Engineer: The target is a DUF4188 domain-containing protein from Pseudonocardiaceae: MSRLPVSLTQDFELMPDEARAQVLFISKTRLTLKGFLTGGPLVWKMMRRLKRTPGFVFHKGLFKFPLTTGAIAFFESYEALHDFARSPEHLALVKWGTVPGRVRSGFIRIMRTAPTGSGFGDWIKPEEQESLDRRRLIPIVSKETDWDNELTTSGRTA

The starting minibinder is: DDDFFDDDDDDEEFFIFALELLEDIYDLIEEAGDDDPDEYEKLMELMKDVMKIIMDLFDFDFEF

Analyst: Every structure and outcome here comes from prediction, not measurement.

Engineer: Does glutamate in place of the binder's Asp38 leave binding intact?

Analyst: Yes, predicted binding is essentially untouched. Neither acidic side chain at this helix 2 position makes lasting contact with the target. The starting sequence remains the working design.

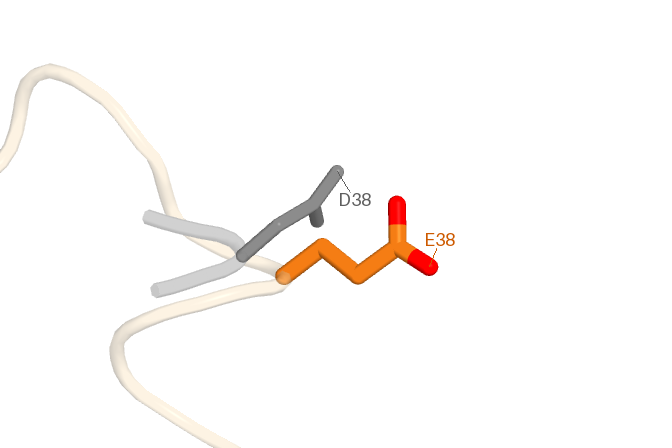
Glutamate in place of Asp38, with the old side chain gray and the new orange; target residues, blue in other close-ups, are too distant to appear. Each close-up shows one of several predicted models, with close polar atoms joined by dashes; the text counts only contacts that most of the models share.

Engineer: Suppose the binder has arginine in place of Tyr40, glutamate in place of Asp61 and aspartate in place of Phe64. Is it a poorer binder?

Analyst: No, it is predicted to be better, and becomes the working design. In the binder's strand, Glu61 keeps the salt bridge to target Lys60 and backbone hydrogen bonds to target Gly61 and Phe63, while its longer side chain adds packing against target Lys60 and Leu62. That may explain the gain, though the other substitutions could contribute despite making little or no contact.

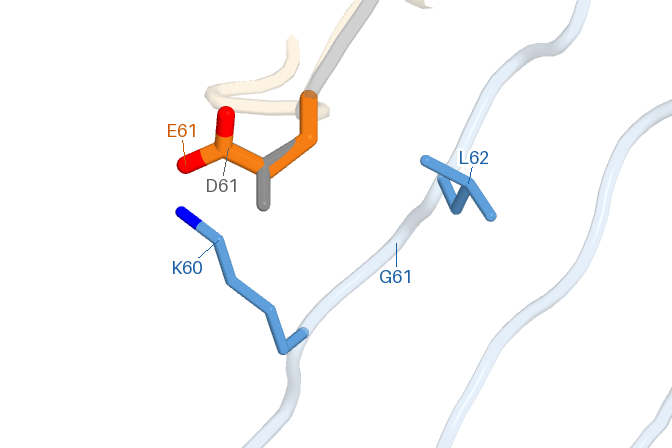
Glutamate in place of Asp61, beside target Lys60, Gly61 and Leu62.

Engineer: Is it true that aspartate in place of Glu12 leaves binding unaffected?

Analyst: No, predicted binding drops, so Glu12 stays. This helix 1 position keeps its salt bridge to target Arg48 but trades packing against target Trp44 for a hydrogen bond. The shorter side chain may cover that ring less well. Binder Asp59 also loses its links to target Lys60.

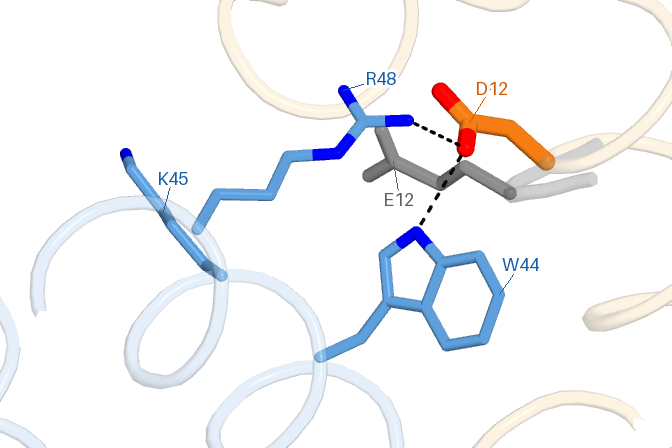
Aspartate in place of Glu12, near target Trp44, Lys45 and Arg48.

Engineer: Would asparagine in place of Asp11, glycine in place of Phe60 and glutamine in place of Phe62 help or hurt?

Analyst: Hurt badly, by prediction, leaving no reliable bound structure. In the working design, Asp11 touches target Trp44, Phe60 covers target His59, Gly61 and Leu62, and Phe62 meets target Phe63 and Phe65. Removing both rings plausibly costs much nonpolar contact, but the effects cannot be separated.

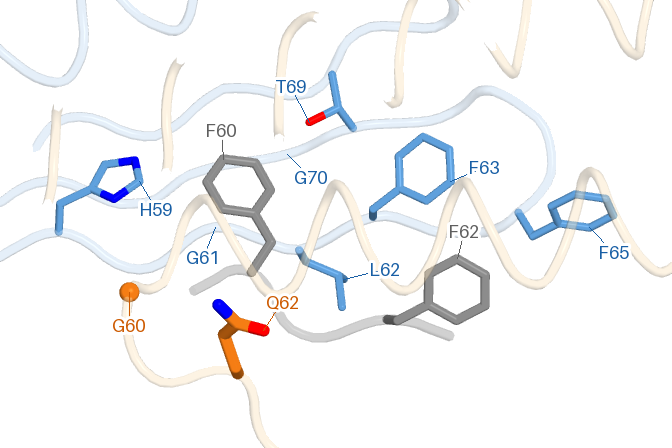
Glutamine in place of Phe62 and glycine in place of Phe60, overlaid on the earlier pose near target His59, Leu62, Phe63 and Phe65.

Engineer: Would glutamate in place of Phe15, phenylalanine in place of Tyr26 and arginine in place of Phe62 be a step backward?

Analyst: Yes, modelled binding worsens sharply, and the binder's placement becomes uncertain. Beforehand, Phe15 rests on target Gly40 and Trp44, Tyr26 on target Leu33, and Phe62 on target Phe63 and Phe65. Putting charges into nonpolar contacts at 15 and 62 is a likely cause.

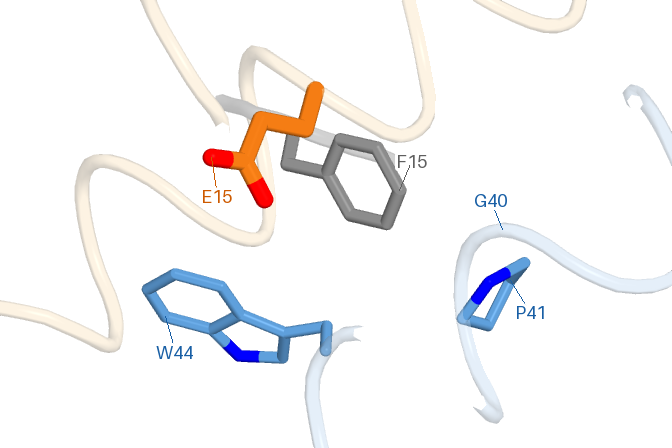
Glutamate in place of Phe15, with target Gly40, Pro41 and Trp44.

Engineer: Does serine in place of Asp59 leave binding intact?

Analyst: Yes, computed binding hardly moves, and Asp59 stays. Serine in this loop keeps the backbone hydrogen bond to target Lys60 without the salt bridge, suggesting that the charge pair is dispensable.

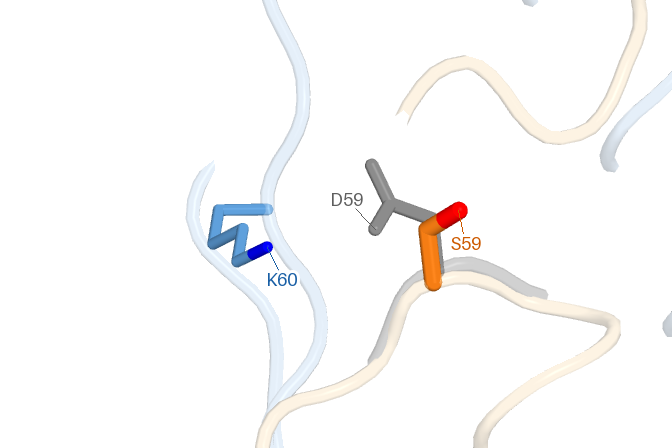
Serine in place of Asp59, beside target Lys60.

Engineer: Suppose leucine sits in place of Ala18. Does the binder become poorer?

Analyst: No, better in the prediction, and Leu18 joins the working design. Neither residue steadily touches the target, so the contacts don't explain it. Leucine might improve how helix 1 packs within the binder.

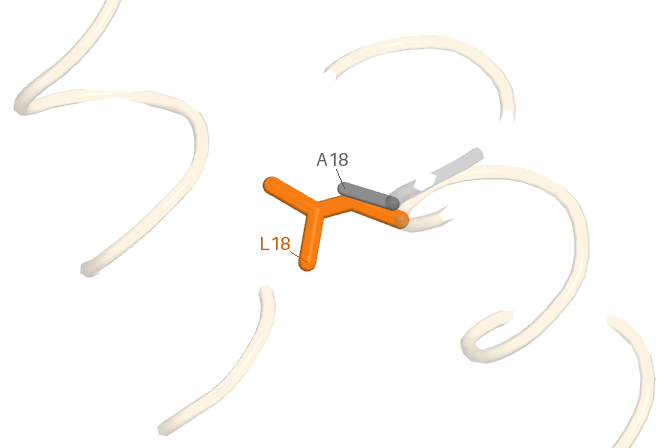
Leucine in place of Ala18, with no target residue near enough to show.

Engineer: Is binding unaffected by histidine in place of Asp11, glutamate in place of Phe15 and leucine in place of Phe60?

Analyst: No, predicted binding falls steeply, with no trustworthy arrangement of the complex. Binder Asp11 and Phe15 normally share target Trp44, while Phe60 lies against target His59 and Gly61. Burying a charge at 15 is again suspect, though this round doesn't isolate it.

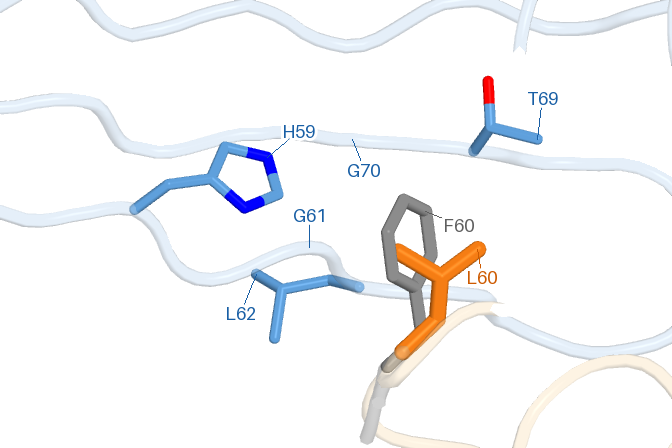
Leucine in place of Phe60, near target His59, Gly61 and Leu62.

Engineer: Would glutamate in place of Asp64 help or hurt?

Analyst: Neither, really, as modelled, so Asp64 stays. The binder's terminal residue gives up a backbone hydrogen bond to target Lys64 and only grazes target Lys64 and Phe65. That bond seems to matter little.

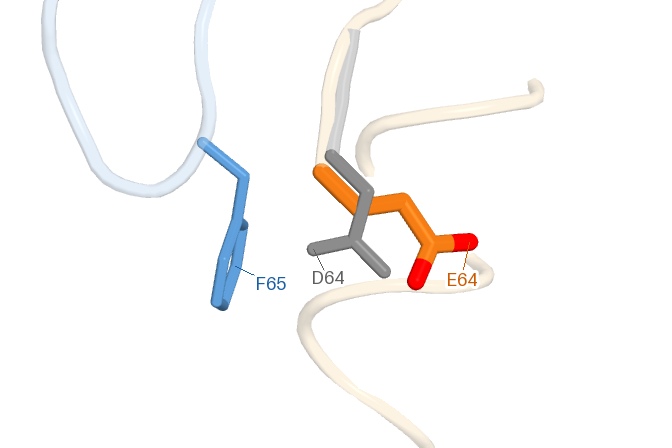
Glutamate in place of Asp64, beside target Phe65.

Engineer: Would valine in place of Leu22, arginine in place of the binder's Met47 and aspartate in place of Glu61 be a step backward?

Analyst: Yes, a large predicted one, without a dependable pose. In the working design, Leu22 meets target Phe36 and Leu37, Met47 brushes target Phe65, and Glu61 pairs with the target's strand. Shorter side chains might loosen the fit, or arginine might suit its nonpolar surroundings poorly.

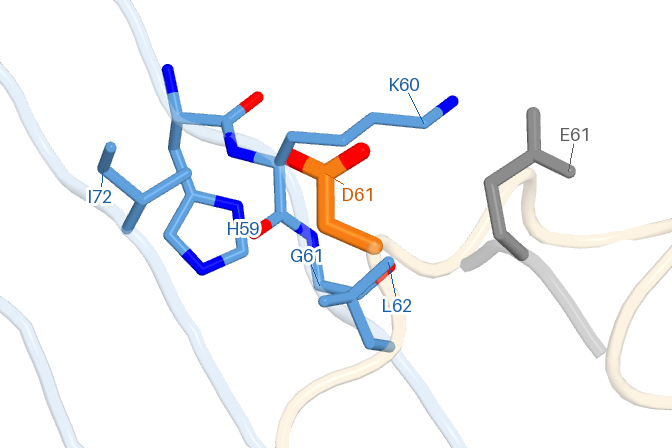
Aspartate in place of Glu61, overlaid on the earlier pose near target Lys60, Gly61 and Leu62.

Engineer: Do lysine in place of Leu22, phenylalanine in place of Leu57 and leucine in place of Phe62 leave binding intact?

Analyst: No, they severely impair predicted binding, and no clear pose emerges. Lysine would bring charge against target Phe36 and Leu37. The others reshape side chains that touch target Trp44, from position 57, and target Phe63 and Phe65, from 62. Any could contribute.

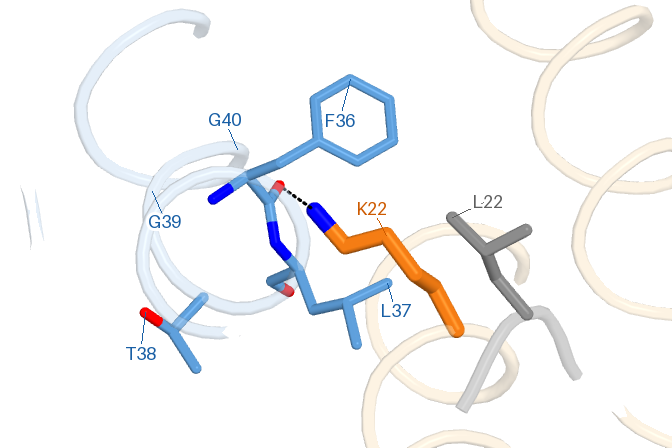
Lysine in place of Leu22, near target Phe36 and Leu37.

Engineer: Suppose we have aspartate in place of Glu12, asparagine in place of Leu19 and alanine in place of Asp59. Is that a poorer binder?

Analyst: Yes, it is expected to be far poorer. In helix 1, Leu19 spans target Phe36, Leu37 and Pro41, whereas asparagine offers just a hydrogen bond to the Leu37 backbone, probably a poor exchange on so greasy a surface. Ala59 loses the bonds to target Lys60, and Asp12 is already unfavorable alone.

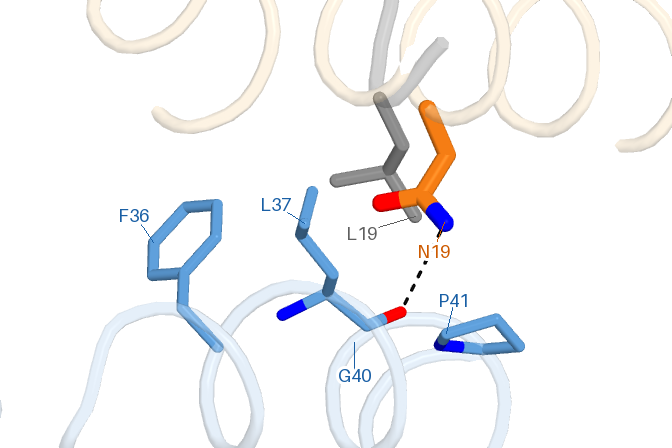
Asparagine in place of Leu19, with target Phe36, Leu37, Gly40 and Pro41.

Engineer: Is it true that tyrosine in place of Glu12, valine in place of Leu22 and alanine in place of Lys48 leave binding unaffected?

Analyst: No, predicted binding rises, and all three enter the working design. Tyr12 keeps the contact with target Trp44, which binder Phe5 now also reaches. Val22 holds target Leu37 but loses Phe36, and Ala48 in helix 2 still touches target Phe65. An aromatic partner may suit the tryptophan, though this round alone cannot assign credit.

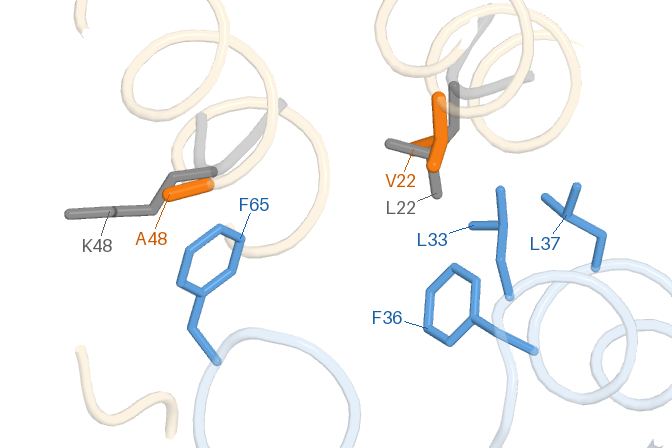
Valine in place of Leu22 and alanine in place of Lys48, with target Leu33, Phe36, Leu37 and Phe65.

Engineer: Would methionine in place of Tyr12, leucine in place of Phe15 and aspartate in place of Glu61 help or hurt?

Analyst: Hurt greatly, the prediction says. Met12 and Leu15 still reach target Pro41 and Trp44, and Asp61 retains its partners, although binder Phe5 lets go of target Trp44, and Asp59 of target Lys60. Losing aromatic rings around the tryptophan may be the cost.

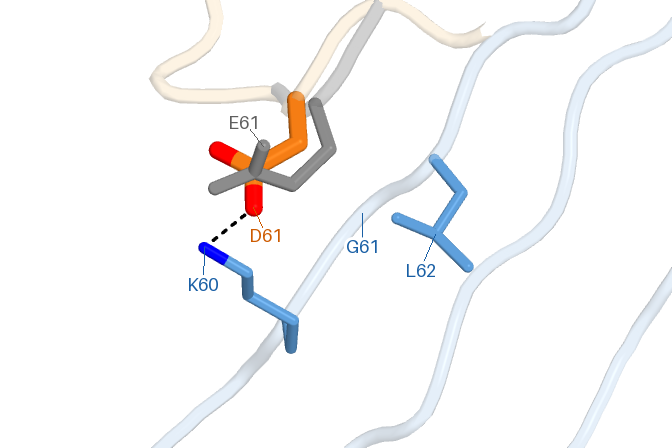
Aspartate in place of Glu61, beside target Lys60, Gly61 and Leu62.

Engineer: Would asparagine in place of Asp6, lysine in place of the binder's Met47 and methionine in place of Phe60 set it back?

Analyst: Yes, computed binding is much worse, and the binder cannot be placed reliably. Loop residue Asp6 has no stable target contact, so suspicion falls on adding charge beside target Phe65 or removing the ring against target His59 and Gly61.

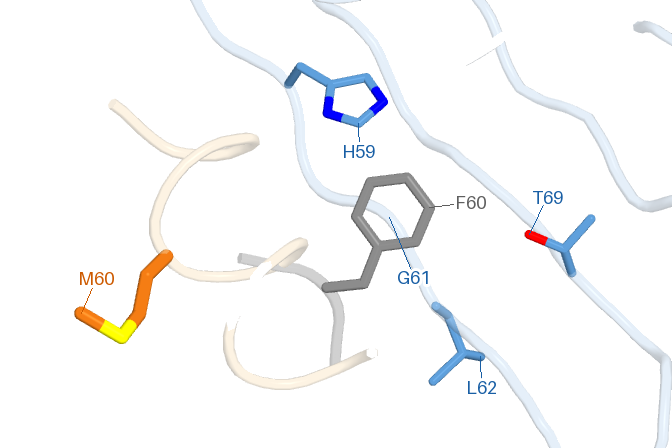
Methionine in place of Phe60, overlaid on the earlier pose near target His59, Gly61 and Leu62.

Engineer: Do proline in place of Phe5, methionine in place of Tyr12 and glycine in place of Asp59 leave binding intact?

Analyst: No, they impair predicted binding. Pro5 loses the loop's contact with target Trp44, Met12 still touches that residue, and Gly59 gives up the bonds to target Lys60. Their separate costs are unclear.

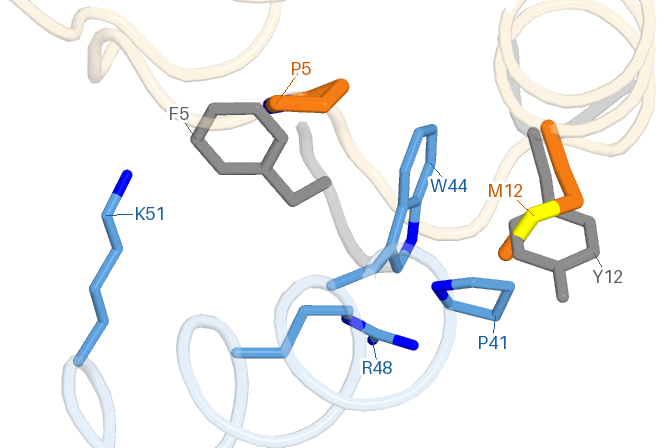
Proline in place of Phe5 and methionine in place of Tyr12, near target Pro41, Trp44 and Arg48.

Engineer: Suppose methionine in place of Tyr12 is the only substitution. Is the binder poorer?

Analyst: Yes, far poorer as modelled, so Tyr12 stays. Both side chains touch target Trp44, suggesting that tyrosine's flat ring supplies something flexible methionine cannot. The contacts don't explain why the previous round, also carrying Met12, suffers less.

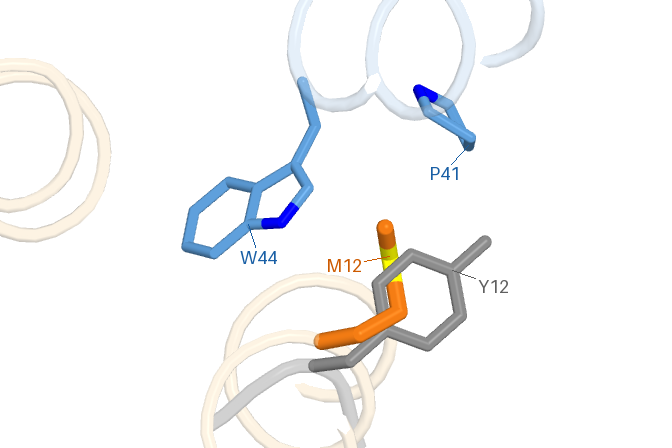
Methionine in place of Tyr12, beside target Pro41 and Trp44.

Engineer: Is it true that arginine in place of Glu63 leaves binding unaffected?

Analyst: Yes, essentially unaffected in the prediction, and the working design stands. Arginine preserves the backbone hydrogen bonds to target Phe63 and Phe65, and touches target Leu62 as well as Lys64. Tolerating a charge reversal suggests this strand position works mainly through its backbone.

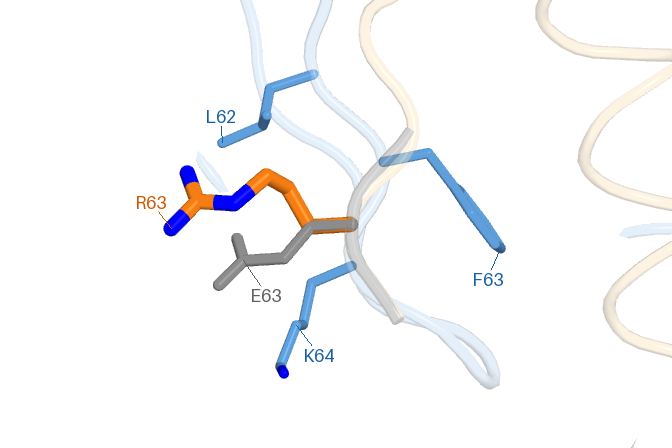
Arginine in place of Glu63, with target Leu62, Phe63 and Lys64.

Engineer: Would lysine in place of Ile53, leucine in place of Phe58 and histidine in place of Glu63 help or hurt?

Analyst: Help, by prediction, and all three are kept. In helix 2, position 53 still makes no lasting target contact, while Leu58 holds target Val43 and Trp44 but releases target Met47. Binder Phe60 now reaches that methionine and target Leu62, perhaps using room the smaller leucine leaves. His63 keeps the backbone pairing but loses packing against target Lys64. No single substitution can be credited.

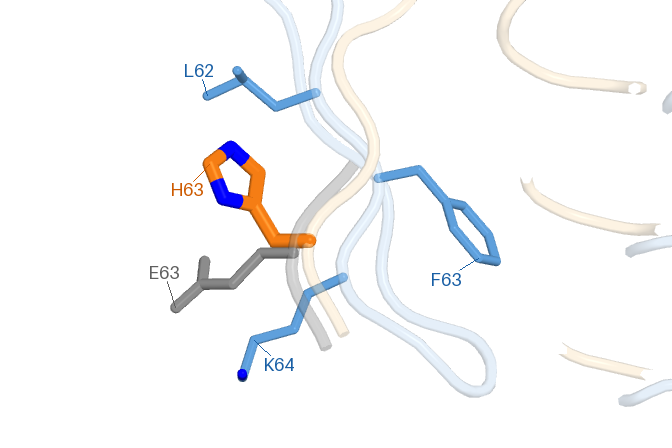
Histidine in place of Glu63, with target Leu62, Phe63 and Lys64.

Engineer: Which design is best overall?

Analyst: That one, with a confidently modelled interface and far better predicted binding than the start: DDDFFDDDDDDYEFFIFLLELVEDIYDLIEEAGDDDPDEREKLMELMADVMKKIMDLLDFEFHD

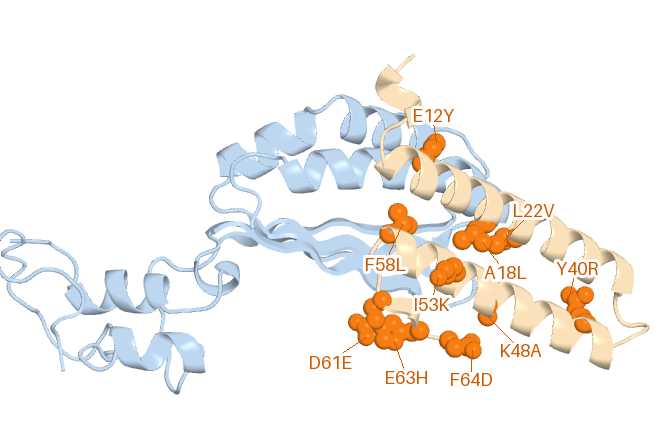
The final complex, with the target pale blue, the binder pale orange and side chains that differ from the start as orange spheres.

Engineer: What does this target want from a binder?

Analyst: The predictions favor aromatic side chains around target Trp44, most clearly binder Tyr12 and probably Phe15. They favor nonpolar residues at binder 19 and 22 against target Phe36 and Leu37, and a nonpolar helix 2 face, with methionines at 44, 47, 51 and 55 covering target Phe36, Phe63 and Phe65. Binder Leu18 appears to help indirectly.

They also favor a short strand whose backbone pairs with the target's through binder 61 and 63, with Phe60 and Phe62 packing alongside. Glutamate seems to suit 61, while 63 accepts varied side chains, and the salt bridge from 59 looks optional.

They disfavor aspartate or methionine at binder 12. With less certainty, because those substitutions come in groups, they also argue against charge at 15, 22 or 47, a polar residue at 19, and removing the rings at 60 and 62.